Nanobody substitutions against Fork head transcription factor 1

The target is Fork head transcription factor 1 from Spirotrichea, possibly a single domain of it.

Target sequence: MVDKKNSTLDRGEEAYAKLVSENFRVFYMTELEVEIGREKKDNDPKYFCLAETGTLSKQHAKIFWDKDQNDFFIKNLSKNKIHVDFQELTNEKPPMRLKNMCPILMAKIKLYFLLPQDK

Starting nanobody, numbered sequentially along the chain: EVQLVESGGGLVQAGGSLRLSCAASGSISGVDRIGWYRQAPGKQRVVVASIIIGIGTNYSNSVKGRFTISRDNAKNTVYLQMNSLKPEDTAVYYCWLVQDFLTQYWGQGTQVTVSS

In silico complex, binder last:
Amino acid sequence: MVDKKNSTLDRGEEAYAKLVSENFRVFYMTELEVEIGREKKDNDPKYFCLAETGTLSKQHAKIFWDKDQNDFFIKNLSKNKIHVDFQELTNEKPPMRLKNMCPILMAKIKLYFLLPQDK
Amino acid sequence: EVQLVESGGGLVQAGGSLRLSCAASGSISGVDRIGWYRQAPGKQRVVVASIIIGIGTNYSNSVKGRFTISRDNAKNTVYLQMNSLKPEDTAVYYCWLVQDFLTQYWGQGTQVTVSS
Repeated sequence: MVDKKNSTLDRGEEAYAKLVSENFRVFYMTELEVEIGREKKDNDPKYFCLAETGTLSKQHAKIFWDKDQNDFFIKNLSKNKIHVDFQELTNEKPPMRLKNMCPILMAKIKLYFLLPQDK
Repeated sequence: EVQLVESGGGLVQAGGSLRLSCAASGSISGVDRIGWYRQAPGKQRVVVASIIIGIGTNYSNSVKGRFTISRDNAKNTVYLQMNSLKPEDTAVYYCWLVQDFLTQYWGQGTQVTVSS
């Protein structure tokens, strides 16, 4: 089980990870799974509204903790391909492992997946 | 298309310093990450340092505290200041750039040789 850590001094809250978009939006993952999409949802810790654009699905991708592999993974839930660590990920492929500072491209929107730093 | 030109390599004695430069030209919009890899003889190419635009810098453990990566915003140039050089730092150093999270560009490489 991944331990929560204070992700930065930015918020003072503990999170398992954070997502940083190119528009300086930051989503702190306080749950072990999060869906990403276009739906505006107030204060839902399991949903990140990346952008309110039609090029995103309501359920575009899911980031989740895999207990057996002891790491975070990302699954494409949309009919459009995404890119993870420079590799194409379609909804027909198995989830891909996420490493710290992993680049993610979906609907032309750039994201980084960031794990908490120990030091 | 992006072109990367490295300079600043050479022969230096252990304990010495070198500064590598990488000038980027061409269609350079959408640069996400820029940095340096190195390849020692008979070994695979490995990351040395990078700047992730909007996030920060990263260093491999073997160079942390000795090497400093920086970027001149006006010149489209990235630098690697290499201090306290060791024979183990001997390698071909490659400039590396990522565009639009998809396309990777590599320079031709510059040789760094550190003698004991």

Every structure and outcome here is a computational prediction, untested by experiment.

What does D32T in the binder's CDR1 do?

Prediction: Computed binding goes down. D32 lies against the target's K110 and forms a salt bridge with it, whereas the T32 candidate cannot be placed reliably. Losing the negative charge is a likely cause.

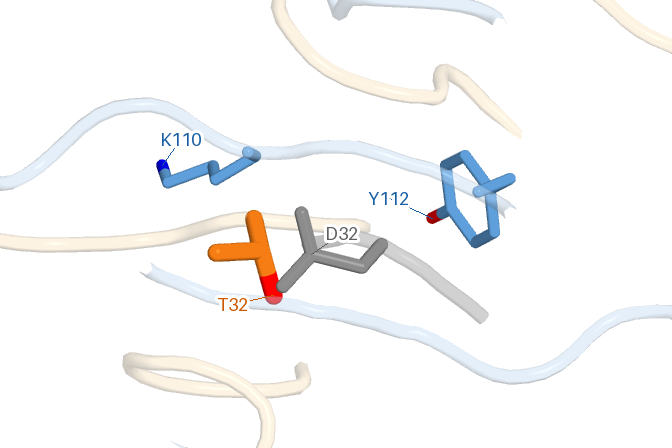
D32T near target K110 and Y112, with the old side chain gray, the new one orange and target residues blue. Each close-up shows one of several predicted models, with close polar atoms joined by dashes; the text goes by what most predictions agree on, which may be fewer bonds.

How does I55G in CDR2 compare with the starting design?

Prediction: It comes out behind. I55 rests on target V20 and Y112. Glycine has no side chain to cover that hydrophobic surface, which may be why its pose is uncertain.

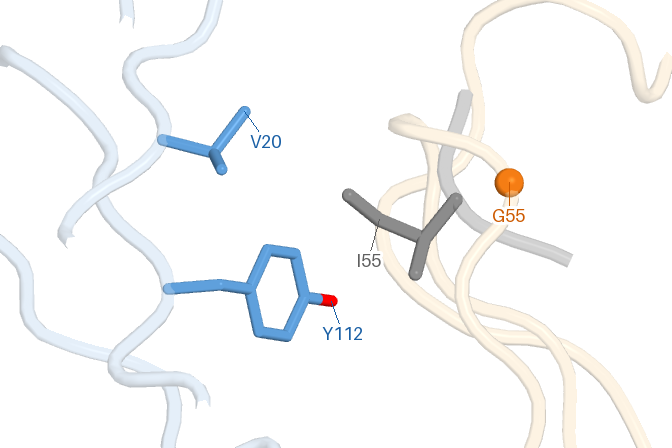
I55G beside target V20 and Y112.

What about G54I, next door in CDR2?

Prediction: Predicted affinity is much higher. G54 has no consistent contact, while I54 reaches target V20, E22, F24 and Y112, although binder I55 lets go of V20. The added side chain probably buries surface that glycine leaves exposed. This candidate becomes the running best.

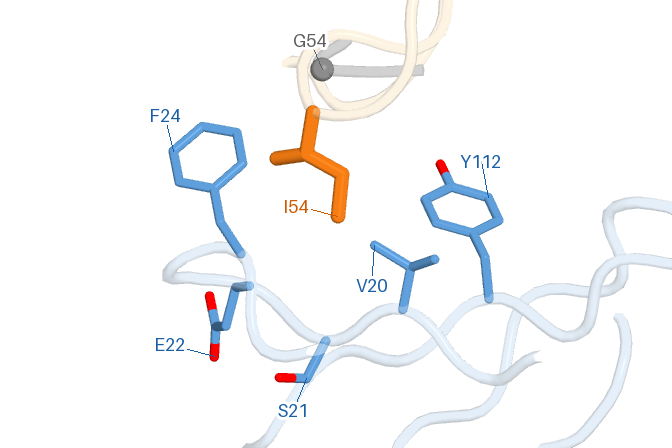
G54I with target V20, E22, F24 and Y112.

How does R33Y in CDR1 fare on this background?

Prediction: It is expected to reduce affinity. R33 only grazes target M101 and Y112. Tyrosine meets target F86, P103 and Y112 and hydrogen bonds to the M101 backbone, while binder W96 picks up target F86. These gains leave the decline unexplained.

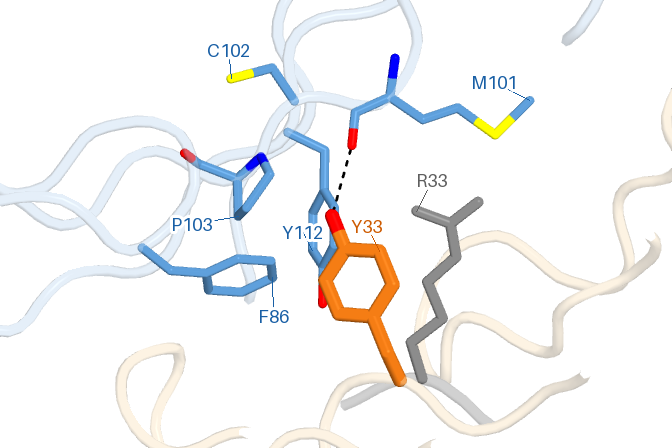
R33Y among target F86, M101, P103 and Y112.

What follows from N58K in CDR2?

Prediction: Predicted affinity is lower. N58 sits against target M101, but lysine leaves it and merely brushes target Q117. A long, charged side chain may be a poor neighbour for methionine.

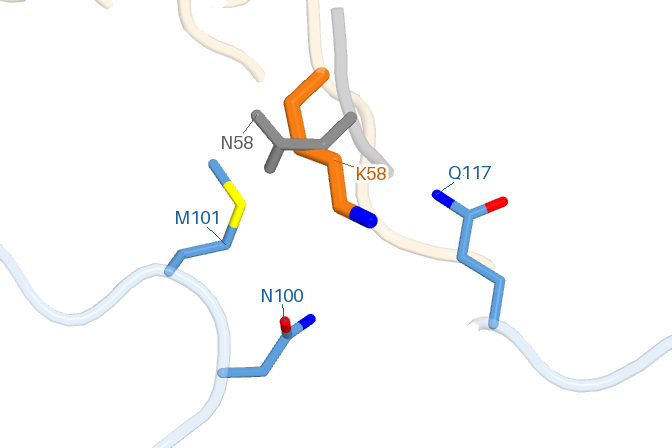
N58K near target M101 and Q117.

What is the effect of L102Y in CDR3?

Prediction: Computed binding drops sharply. L102 nestles against target H83 and L105, and with tyrosine the model finds no dependable arrangement. The larger, more polar ring may not fit there.

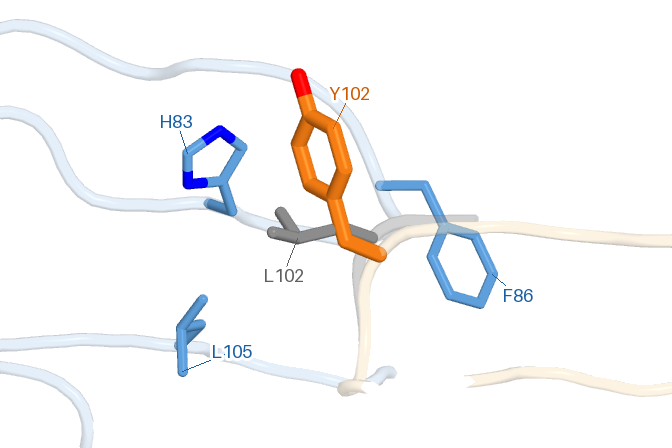
L102Y with target H83, F86 and L105.

What happens when I52F in CDR2 is paired with F101L in CDR3?

Prediction: The pair falls behind the running best. F52 keeps isoleucine's contacts with target M101 and Y112. Binder F101 spans target P103, I104, L105, K110, L111 and Y112, while leucine retains only P103 and K110. That shrinkage could matter, but this candidate cannot separate the substitutions.

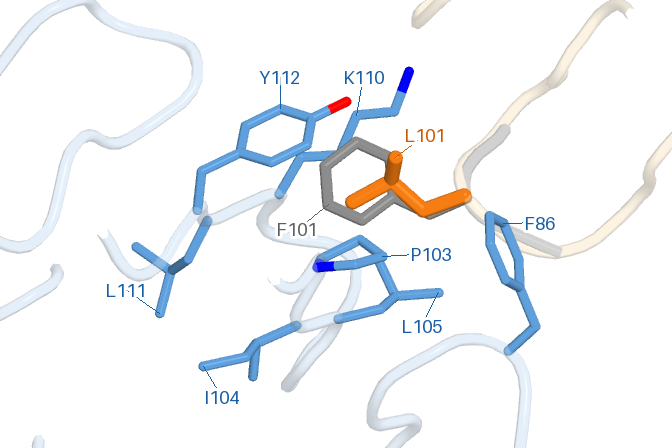
F101L beside target P103, I104, L105, K110, L111 and Y112.

How does L102I compare with the running best?

Prediction: Its computed binding is weaker. Isoleucine touches target H83 and L105 just as leucine does, so the contacts offer no explanation. Branching closer to the backbone may suit the site less well.

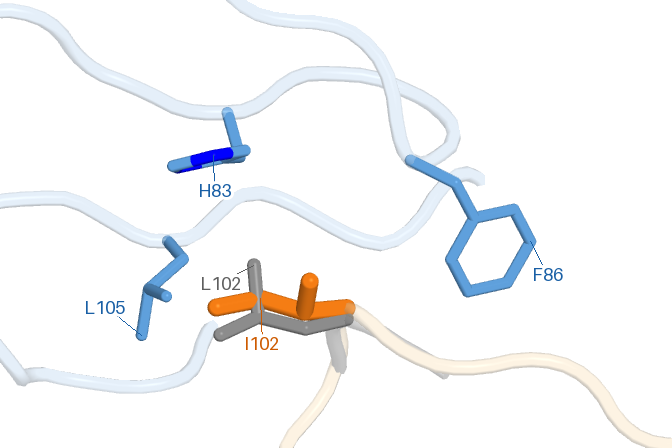
L102I near target H83 and L105.

What do N58K and F101L do together?

Prediction: They come out far behind. This time K58 stays on target M101, and L101 keeps target P103, K110 and Y112 but gives up I104, L105 and L111. The drop exceeds that for N58K alone, suggesting that leucine adds a cost on this background.

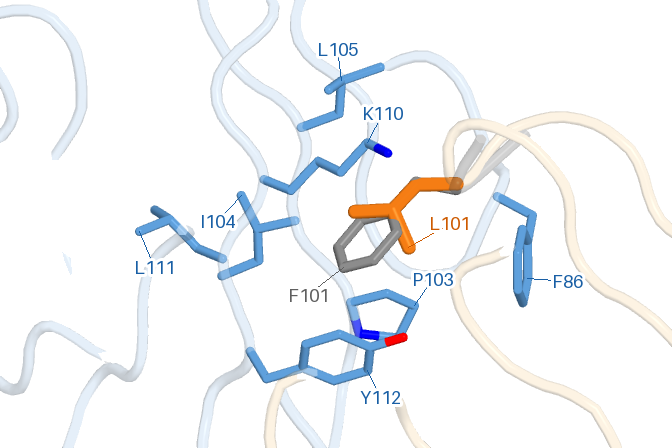
F101L with target P103, I104, L105, K110, L111 and Y112.

Where does D32E leave the design?

Prediction: Predicted affinity is much lower. Glutamate preserves both the packing and the salt bridge with target K110, so the contacts do not account for the loss. Its extra methylene may make that pairing harder to accommodate.

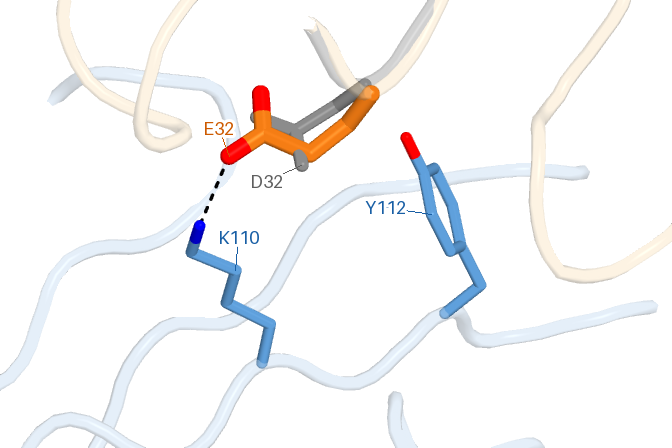
D32E next to target K110 and Y112.

What does I52F do by itself?

Prediction: Computed binding is about the same. Either side chain contacts target M101 and Y112, and binder W96 gains target F86 without evident benefit. This points to F101L as the liability in their earlier pairing. The running best still carries only G54I.

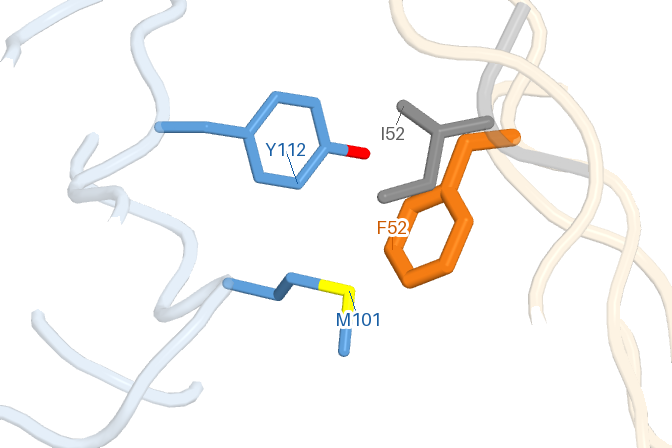
I52F against target M101 and Y112.

How about R33I combined with F101L?

Prediction: The combination is expected to enhance affinity. Where R33 skims target M101 and Y112, I33 skims F86 and Y112. L101 holds target P103, K110 and Y112 while releasing I104, L105 and L111. Elsewhere, binder I55 regains target V20 and binder W96 meets target F86.

Replacing a charged arginine beside hydrophobic surface with a compact nonpolar residue may help, especially given leucine's earlier showing. Neither substitution is tested alone, however, so the credit stays with the pair. Both join G54I in the running best.

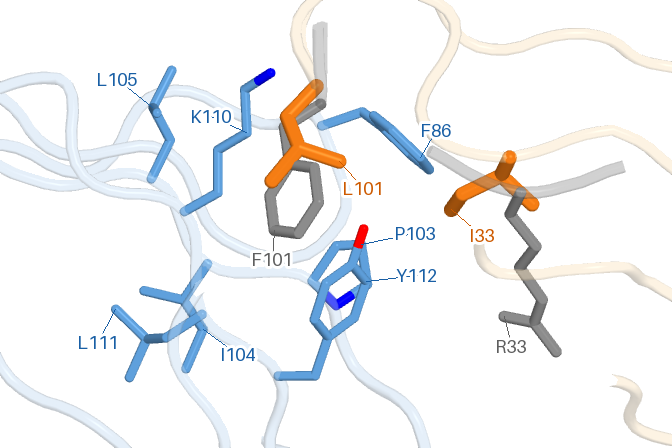
R33I and F101L with target F86, P103, K110 and Y112.

What comes of L101W in this design?

Prediction: Computed binding goes down. Tryptophan keeps leucine's contacts, adds target I104, L105 and L111, and hydrogen bonds to the backbones of I104 and L111. Binder I54 gains target V20, but binder I52 loses target M101. The bulky ring may shift the rest of the interface at a cost.

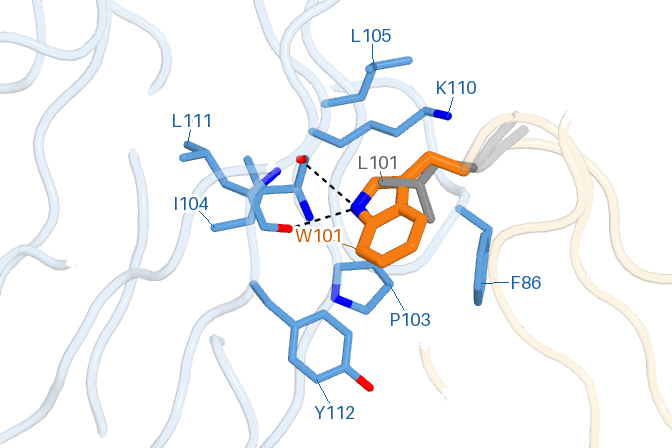
L101W among target P103, I104, L105, K110, L111 and Y112.

How does I55F fare?

Prediction: It is expected to reduce affinity greatly. I55 now touches target V20, Y112 and L114, and phenylalanine keeps V20 and L114 but misses Y112. A flat ring may fit this patch less well than a branched aliphatic chain.

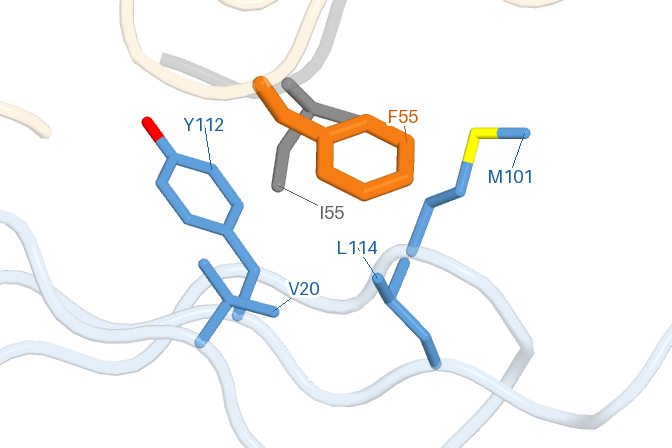
I55F with target V20, Y112 and L114.

What does I52F do now that the binder has I33 and L101?

Prediction: It comes out ahead. The partners are still target M101 and Y112, so contact identity does not explain the gain. The ring may fill the space better in these altered surroundings, since the same substitution was neutral before. F52 is carried into the running best.

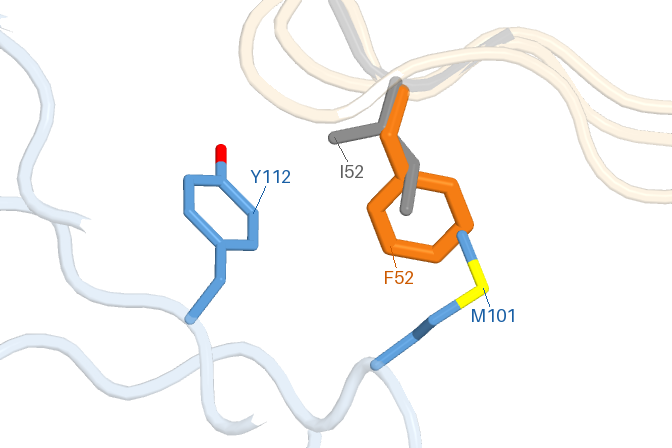
I52F beside target M101 and Y112.

What if F52I and L101F restore the starting residues at both positions?

Prediction: Predicted affinity is far lower. I52 keeps target M101 and Y112, and F101 recovers target I104, L105 and L111, while binder I55 loses target M101. The previous comparison suggests that removing F52 explains some of the drop. The broader reach of F101 does not rescue it and may add to it.

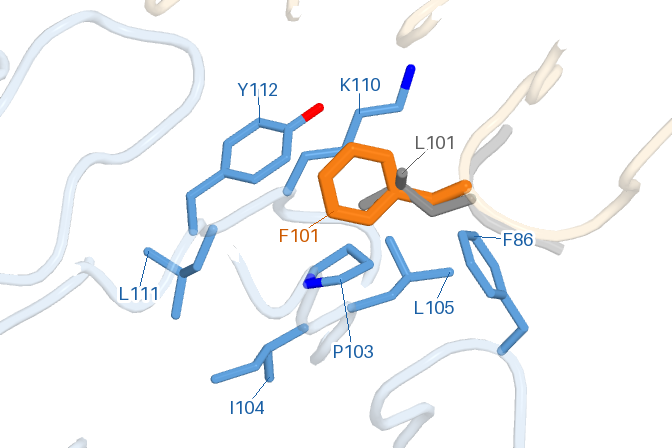
L101F with target P103, I104, L105, K110, L111 and Y112.

What is the result of D32Y?

Prediction: Computed binding falls steeply. Uncharged tyrosine cannot replace aspartate's salt bridge to target K110, and the modelled complex becomes uncertain. Together with threonine and glutamate, this suggests that both charge and short length matter here.

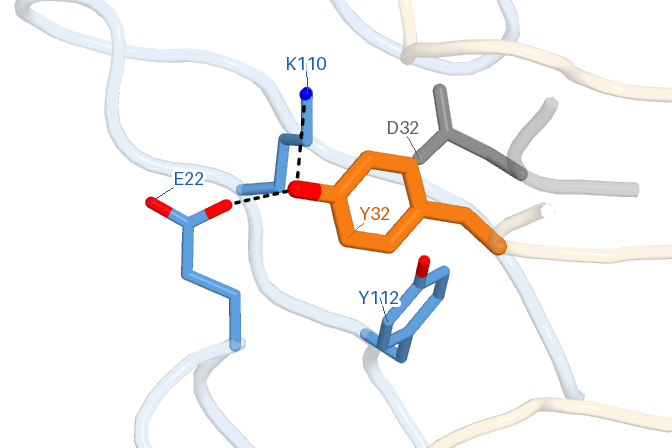
D32Y near target E22, K110 and Y112.

How does I55F behave with F52 in the binder?

Prediction: It trails the running best. I55 covers target V20, M101, Y112 and L114, and phenylalanine keeps all but V20. On both backgrounds, then, the ring misses part of the patch that isoleucine reaches.

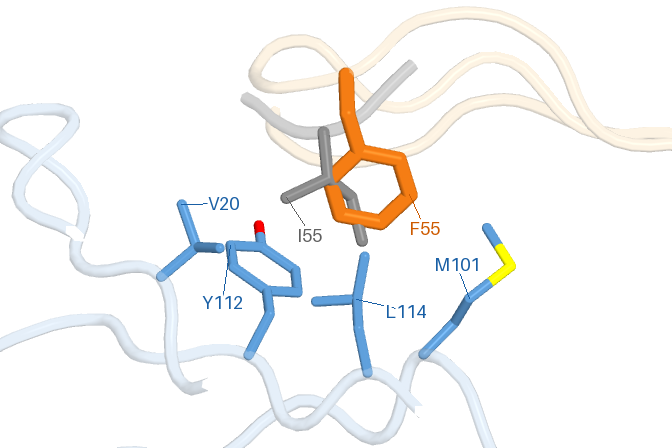
I55F among target V20, M101, Y112 and L114.

And L101W alongside the binder's F52?

Prediction: Predicted affinity is much lower. Leucine sits on target P103, K110 and Y112, whereas the tryptophan candidate has no trustworthy pose. Excess bulk is a plausible reason for both tryptophan results.

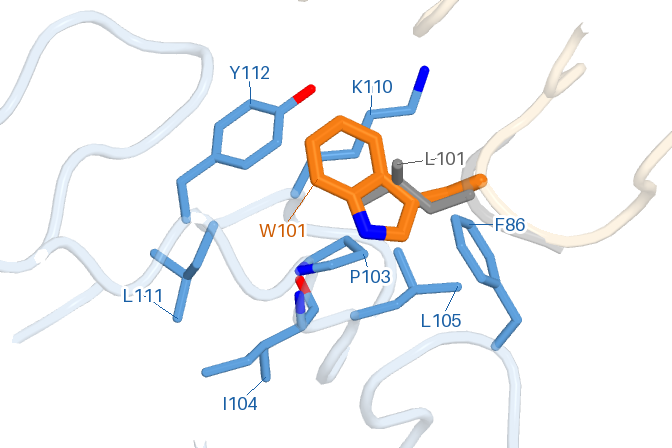
L101W near target P103, K110 and Y112.

The best design overall carries R33I, I52F, G54I and F101L. Its interface is modelled with confidence, and its predicted affinity is far higher than that of the start.

Final sequence: EVQLVESGGGLVQAGGSLRLSCAASGSISGVDIIGWYRQAPGKQRVVVASIFIIIGTNYSNSVKGRFTISRDNAKNTVYLQMNSLKPEDTAVYYCWLVQDLLTQYWGQGTQVTVSS

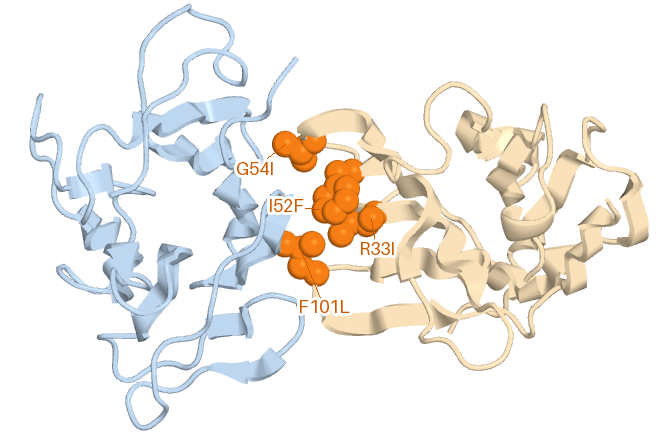
The final complex, with the target pale blue, the binder pale orange and side chains that differ from the start shown as orange spheres.

The predictions favor a mostly hydrophobic binding face around the target's Y112, with a short acidic side chain, binder D32, paired with target K110. In CDR2, they favor I54 against target E22, F24 and Y112, and I55 across target V20, M101, Y112 and L114. Binder F52 suits target M101 and Y112 once I33 and L101 are present, and the small, neutral N58 is preferred to lysine beside target M101.

In CDR3, the predictions favor L102 against target H83 and L105, and L101 against target P103, K110 and Y112, though the latter gains only in company with binder I33. Binder W96, V98 and Q104 surround target F86, but no candidate varies them.

On the binder, the predictions argue against lengthening or neutralizing D32, glycine or phenylalanine at 55, tyrosine at 33 or 102, isoleucine at 102 and tryptophan at 101. They favor side chains that fit with their neighbours, since extra contacts and hydrogen bonds can accompany lower computed affinity.